Q: The target is a Bet v I/Major latex protein domain-containing protein from Acorus.

Target sequence: MVAGVHTEEFTSTVSVEKLWKAGVDDAHNLLPTLLPHVITGVEVIEGSGGPGTLKKFTFTDVVEYKSLTDRVDIYDPANHLFKHSVVEGGLLGTKLKSLVFEIKVEAAGEGGCLVKVKAEYDSIDDSFPTAEEAAKITGNVVGMIKAVEGYLLAN

Starting minibinder: SERERIAARQAAVLAQLRSELNEFAAEVEAAGDESERGARIREQIAIFPGFLAYAEYELDPRMLELVRTLAREFRRDMRRYIRENRN

Predicted structure:
Amino acid sequence: MVAGVHTEEFTSTVSVEKLWKAGVDDAHNLLPTLLPHVITGVEVIEGSGGPGTLKKFTFTDVVEYKSLTDRVDIYDPANHLFKHSVVEGGLLGTKLKSLVFEIKVEAAGEGGCLVKVKAEYDSIDDSFPTAEEAAKITGNVVGMIKAVEGYLLAN
Amino acid sequence: SERERIAARQAAVLAQLRSELNEFAAEVEAAGDESERGARIREQIAIFPGFLAYAEYELDPRMLELVRTLAREFRRDMRRYIRENRN
């Protein structure tokens, strides 16, 4: 019963296909170059992008934790649905028992998209997260996608 | 509250930096520098919009100080670049 969900949405003038390709398919390659002051690297430990793929993110000192390892749970490019779990590091083991993100990209407006990000979590104790803390958890992923969007809009 | 003051300060810093980025981007484009130095400057300009968007979601004082530090370094580097390319 400590399970919780937080959802964020935003629209973009970038097409579904461009945002999906850069924000999901290429994100692990792009993020260290787009956010070098936050992310020092992303290493694919296992897999090639489909379910079971493991990716290790490493961070600068601006982030409260040094690394996390992410596992792809669902990769569905036909429906632009991506689901992934933190399986090691980050807030796992200290604040959360589990943390799962879902990214869905849908067509919206004339040639643009709607990006939906959902964080599903199970907390170690009831004091975490507050509503603000939950928004920050989801917001970190939203912020990364927005970094990719900003790059796409500038180029 | 303290959080509201931090958020307002962060928003003001980000807004000023976006304005400066647009000004520098226009000057760099006008310079038309096709050298490797010009390419590196354009790359730095291209990275900043994404970083500013990411920073928008952080209320951490450490992120705000990082933004301010990078803004000072960016201003120094861009103004030096523009000055040197006029001469």

A: All structures and outcomes here are computed predictions, plausible but unconfirmed by measurement.

Q: The first round is R3N+I47L+L59R. Binder Arg3, in helix 1, forms a salt bridge with target Glu132, while Ile47 and Leu59, in helix 2, graze target Leu34 and Glu132 respectively. Hypothetically, would these edits make binding worse or better?

A: Neither, by prediction, so the starting design remains the incumbent. Asn3 hydrogen-bonds to target Glu132, Leu47 rests against Leu34, and Arg59 skims Ala135 and Lys136. Binder Glu58 loses its salt bridge to that lysine, so gains and losses may cancel.

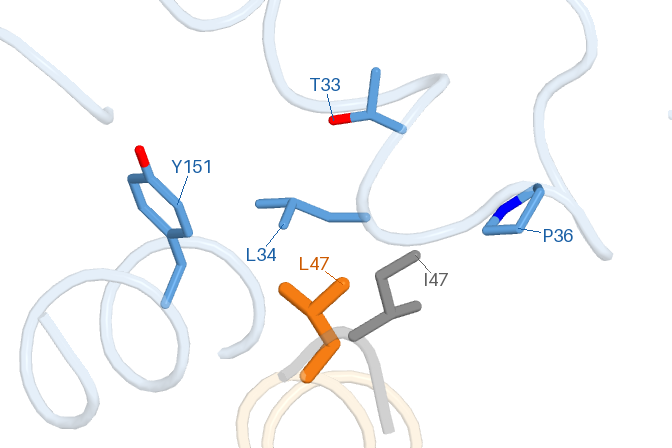
I47L near target Thr33, Leu34, Pro36 and Tyr151, with the old side chain gray, the new one orange and target residues blue. Dashes in these pictures mark polar contacts in a single prediction; the text follows the consensus of the predictions, so the two can differ.

Q: Binder Met63, in the loop after helix 2, lies against target Val62. Ile6 in helix 1 and Glu73 in helix 3 make no lasting target contact. Tighter or looser binding after I6T+M63E+E73K?

A: Tighter, as modelled, and all three edits carry forward. Glu63 only brushes target Val38 and Val62, and Thr6 and Lys73 have no steady partner. The pose shifts, however: the binder's Ala46 backbone hydrogen-bonds to target Asn155, Ile47 meets Thr33 and Pro49 meets Ala154, while Leu66 leaves Val62. Reseating helix 2 may explain the gain, though no single edit can be credited.

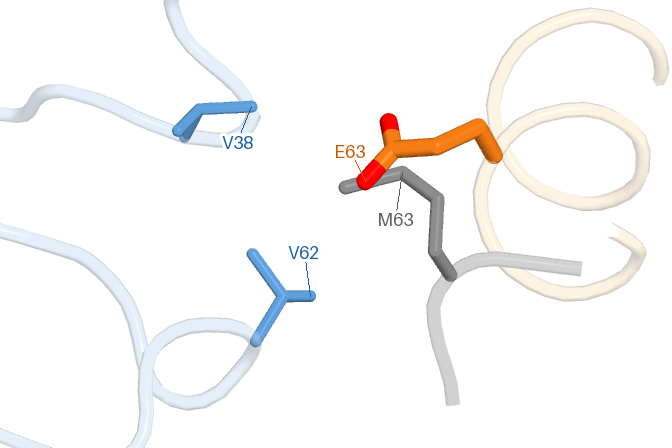
M63E beside target Val38 and Val62.

Q: Binder Gln10, in helix 1, has no consistent contact with the target. Where does Q10L land relative to the incumbent?

A: Above it in the predictions, so Leu10 is kept. It has no steady target contact either, leaving the gain unexplained by the interface. Leucine favors helices and might stabilize the binder itself.

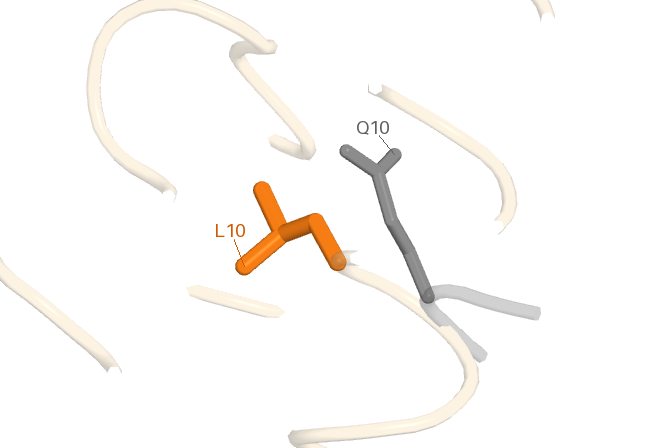
Q10L, with no target residue close enough to draw.

Q: Binder Glu58, in helix 2, forms a salt bridge with target Lys136. Does E58D improve affinity?

A: No, predicted affinity is steady, and Glu58 stays. Asp58 makes the same salt bridge, suggesting that the flexible lysine accommodates either length of acid.

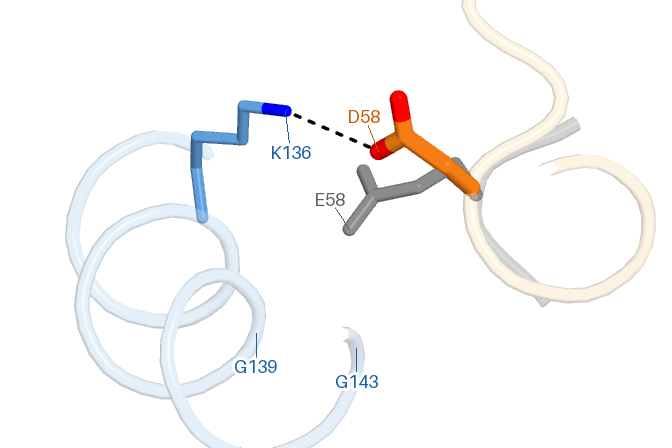
E58D with target Lys136, Gly139 and Gly143.

Q: Along binder helix 2, Ile47 touches target Thr33 and Leu34, Pro49 touches Ala154, and Tyr54 nestles among Leu35, Val38, Gly143 and Ala147. Would I47K+P49Y+Y54F make binding worse or better?

A: Far worse, by prediction, and the incumbent stands. No reliable pose emerges, so the new contacts are unknown. Placing a charge against target Leu34 or removing the hydroxyl of binder Tyr54 could be costly, but this round cannot separate the edits.

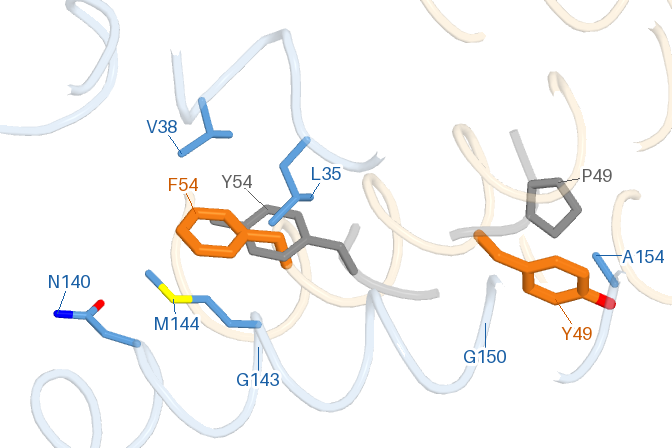
Y54F and P49Y, with target residues including Leu35, Val38, Gly143 and Ala154.

Q: Binder Pro49 still sits against target Ala154. Tighter or looser after P49Y alone?

A: Tighter, as computed, making this the incumbent. Tyr49 keeps the contact with Ala154. Binder Glu43 and Ala46 now press against target Tyr151, with Glu43 also hydrogen-bonding to it, although Ala46 loses its backbone bond to Asn155. Replacing proline may let helix 2 settle more favorably. The previous loss therefore probably involves I47K, Y54F or the combination.

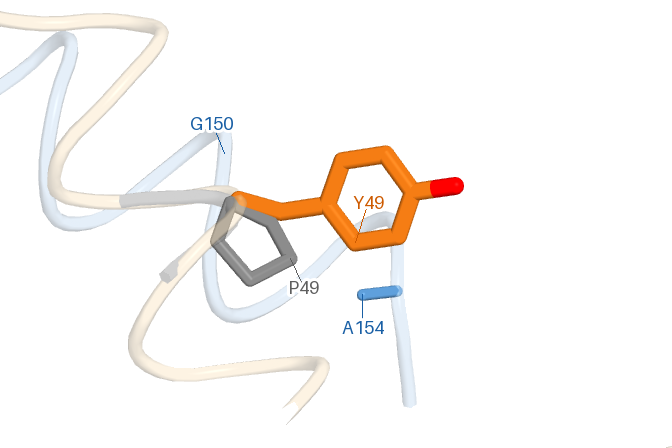
P49Y near target Gly150 and Ala154.

Q: Binder Glu29, in helix 1, has no regular partner on the target. Where does E29A land against the incumbent?

A: Below it in the predictions, so it is dropped. Ala29 has no partner either, and binder Tyr54 loses a contact with target His37. The contacts do not show how that indirect effect arises.

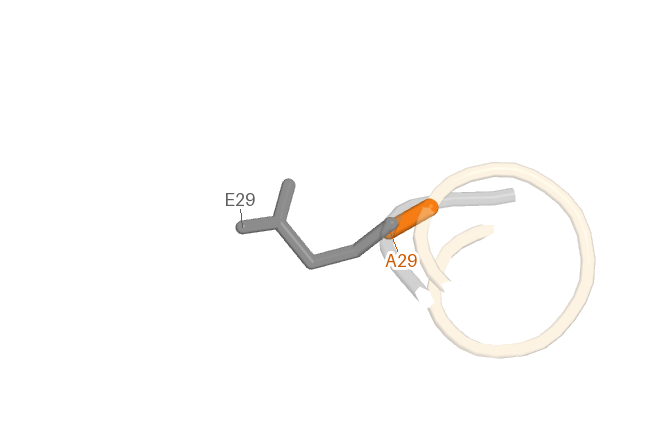
E29A, with no target residue within drawing range.

Q: Binder Tyr57, in helix 2, hydrogen-bonds to target Glu8 and lies across it, Gly139, Val142, Gly143 and Lys146. Leu66 and Leu70, in helix 3, lean on target His37. Does Y57F+L66Q+L70Y improve affinity?

A: No, predicted affinity drops sharply, and none is kept. Phe57 holds on to the target helix but loses Glu8, having no hydroxyl to offer. Gln66 only grazes target Val62, and Tyr70 scarcely reaches His37. Both the missing hydrogen bond and the weaker helix 3 packing may contribute.

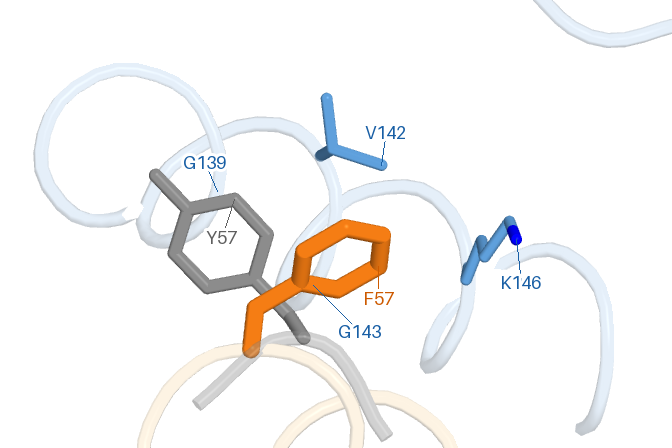
Y57F with target Gly139, Val142, Gly143 and Lys146, the old binder laid onto the new pose.

Q: Binder Thr6 has no steady target contact. In helix 2, Phe51 rests on target His37, and Glu58 skims Gly139, Asn140 and Gly143. Would T6I+F51L+E58F make binding worse or better?

A: Much worse, as modelled, so the incumbent holds. The variant cannot be placed on the target with confidence, leaving no contacts to show which edit or combination is responsible.

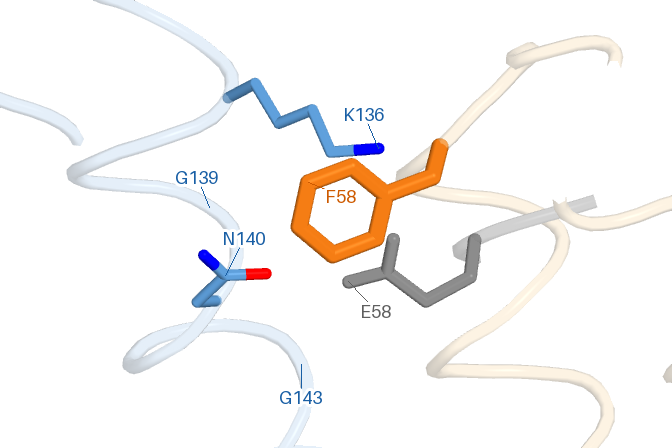
E58F near target Lys136, Gly139, Asn140 and Gly143.

Q: Binder Ile47 now fits against target Thr33, Leu34 and Tyr151. Arg62, in the binder's loop, brushes target Val62, and Leu66 touches target His37. Tighter or looser after I47F+R62K+L66I?

A: Far looser, by prediction, and the edits are discarded. There is no dependable pose. Phenylalanine might crowd the site around binder position 47, and isoleucine at 66 might suit helix 3 less well, but neither effect is isolated.

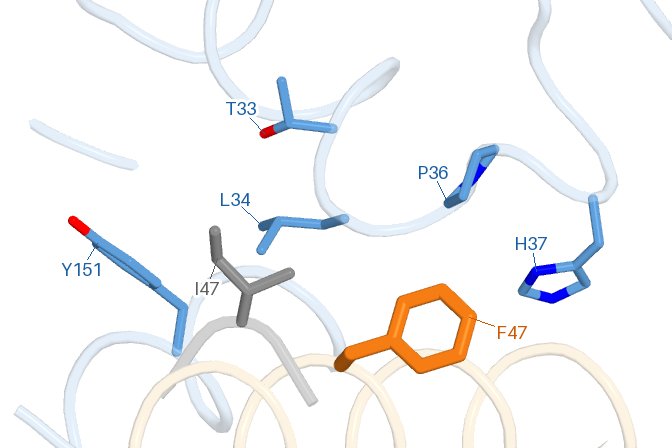
I47F among target Thr33, Leu34, Pro36, His37 and Tyr151.

Q: With binder Ile47 still against target Thr33, Leu34 and Tyr151, where does I47P land?

A: Far below the incumbent in the predictions, so Ile47 stays. No convincing pose appears. Proline lacks the backbone hydrogen a helix relies on, so it probably distorts helix 2 as well as removing isoleucine's packing surface.

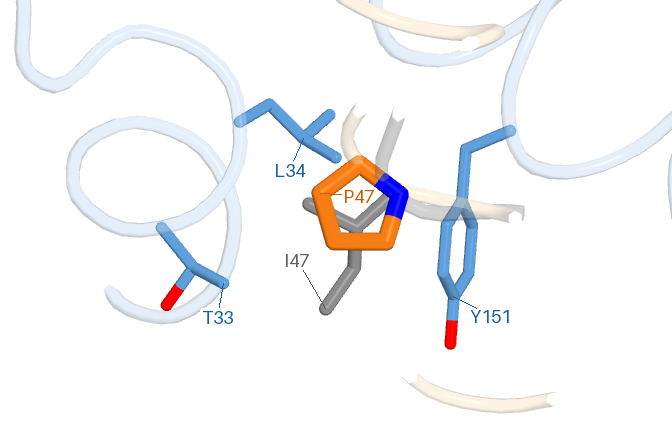
I47P with target Thr33, Leu34 and Tyr151, the variant laid onto the earlier design's pose.

Q: Binder Glu23, in helix 1, makes no sustained target contact. Does E23Q improve affinity?

A: No, computed affinity is about the same, and the edit is not adopted. Gln23 also lacks a target partner, suggesting that this charge matters little.

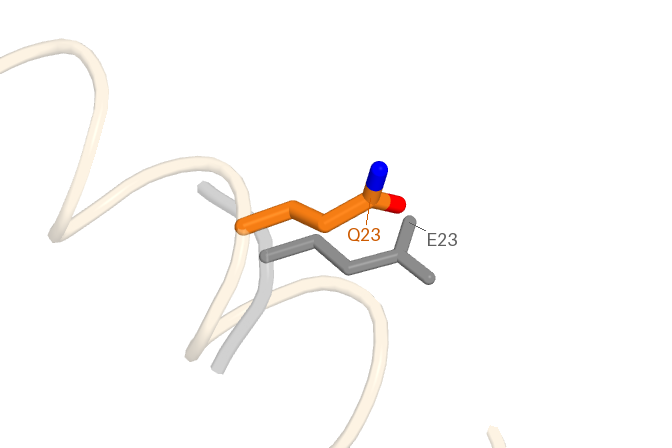
E23Q, with no target residue near enough to show.

Q: Binder Arg75, in helix 3, likewise has no steady target contact. Would R75A make binding worse or better?

A: Far worse, as predicted, so Arg75 remains. The variant has no trustworthy pose, and interface contacts cannot explain why. The arginine may support the binder's own fold or charge balance.

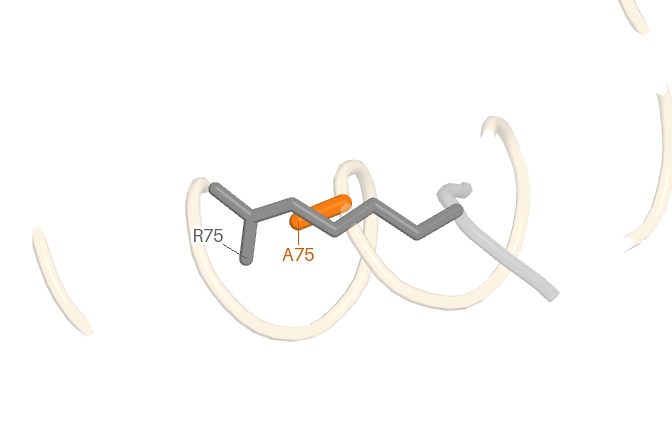
R75A, with no target residue close enough to appear.

Q: Binder Phe51 lies against target His37. Tighter or looser after F51S?

A: Neither, really, in the predictions, and the incumbent keeps Phe51. Ser51 hydrogen-bonds to the backbone of target Leu34, while binder Tyr54 loses touch with His37. The new polar bond may compensate for the missing ring.

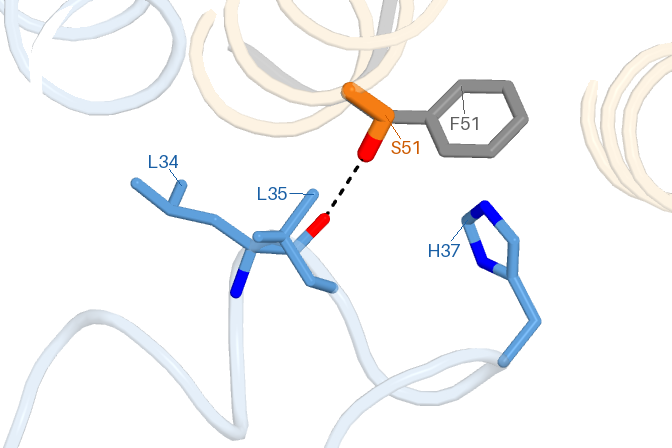
F51S beside target Leu34, Leu35 and His37.

Q: Binder Leu66 also rests on target His37. Where does L66F land relative to the incumbent?

A: On par, as modelled, so Leu66 stays. Phe66 meets the same histidine, and its larger hydrophobic surface apparently adds little.

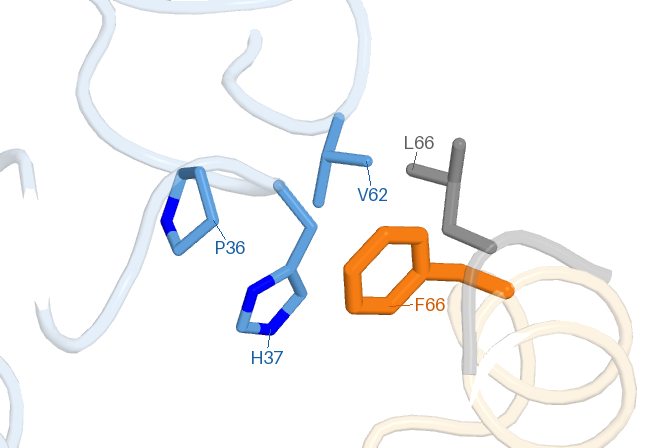
L66F near target Pro36, His37 and Val62.

Q: Binder Glu23 and helix 2's Ala55 have no stable target contacts, while Glu58 just reaches target Gly139, Asn140 and Gly143. Does E23Q+A55L+E58F improve affinity?

A: Yes, predicted affinity improves, and all three carry forward. Phe58 lies over target Gly139 and Gly143, while Gln23 and Leu55 have no steady partners. Binder Phe51 gains contact with target Leu35, Glu63 with Lys136 and Leu66 with Val62, while Tyr54 leaves His37.

Glycines expose a flat stretch of helix that plausibly suits an aromatic ring. E23Q alone is neutral, but Leu55 could help within the binder, so Phe58 cannot take sole credit. Its presence in the much poorer T6I+F51L+E58F variant suggests that the accompanying edits matter.

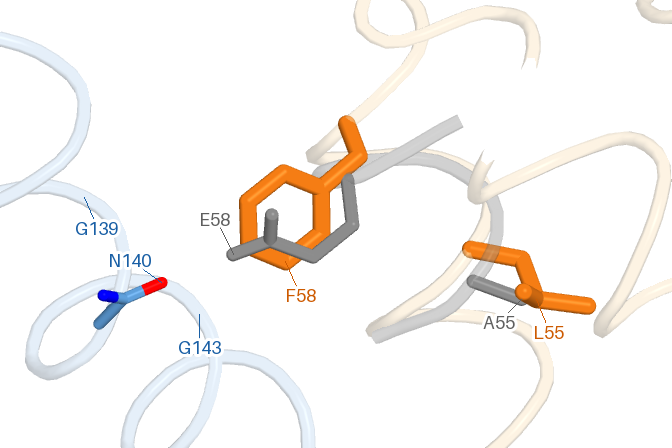
E58F and A55L with target Gly139, Asn140 and Gly143.

Q: Binder Leu70 now nestles against target His37, Val38 and Val62. Tighter or looser after L70M?

A: Much looser, by prediction, so Leu70 is retained. Met70 has no lasting target contact. Binder Phe51 loses target Leu35, Tyr54 loses Ala147 and Glu63 loses Lys136. New contacts from binder Tyr54 and Leu66 to target His37, and from Phe58 to Lys136, apparently do not compensate. Leucine's branched shape may seat helix 3 against these loops better than flexible methionine does.

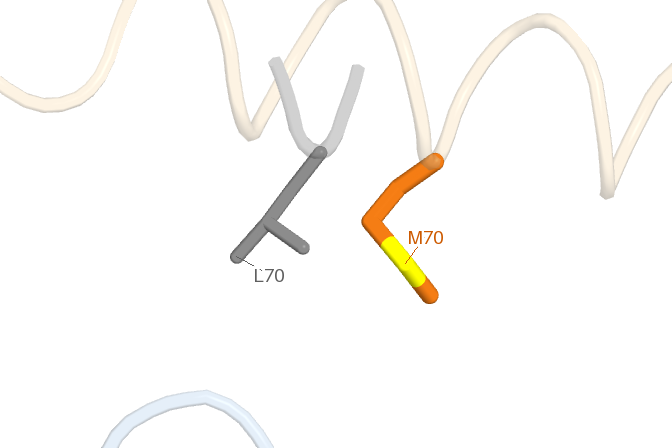
L70M, the old binder laid onto the new pose, with no target residue close enough to draw.

Q: Which design comes out best overall?

A: The one carrying I6T+Q10L+E23Q+P49Y+A55L+E58F+M63E+E73K. It is predicted to bind far better than the start, with a confidently modelled interface.

Final sequence: SERERTAARLAAVLAQLRSELNQFAAEVEAAGDESERGARIREQIAIFYGFLAYLEYFLDPRELELVRTLARKFRRDMRRYIRENRN

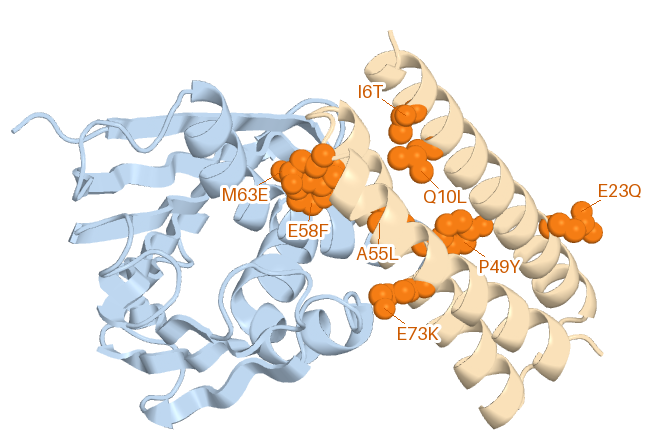
The whole final complex, target pale blue and binder pale orange, with side chains that differ from the start as orange spheres.

Q: What does this target want from a binder?

A: The predictions favor a helix 2 rich in aromatic and other hydrophobic side chains. Binder Tyr54 spans target Leu35, Val38, Gly143 and Ala147. Tyr57 and Phe58 cover the target's Gly139 and Gly143 patch, with Tyr57 also hydrogen-bonding to Glu8. Earlier in that helix, binder Ile47 fits against target Thr33, Leu34 and Tyr151, Glu43 and the small Ala46 engage Tyr151, and tyrosine is preferred to proline at 49, beside target Ala154.

On helix 3, they favor leucine at 70 against target His37, Val38 and Val62, with binder Lys73 touching His37 and Asp77 hydrogen-bonding to it. There seems to be more freedom at binder position 51, which accepts phenylalanine or serine, and at 66, which accepts leucine or phenylalanine.

The predictions argue against proline at binder positions 47 and 49, and against methionine at 70. Lysine or phenylalanine at 47, and phenylalanine at 54 or 57, are suspect, though seen only alongside other edits. Residues away from the interface also count: the predictions favor leucine at 10, and keeping Glu29 and especially Arg75 over trimming either to alanine.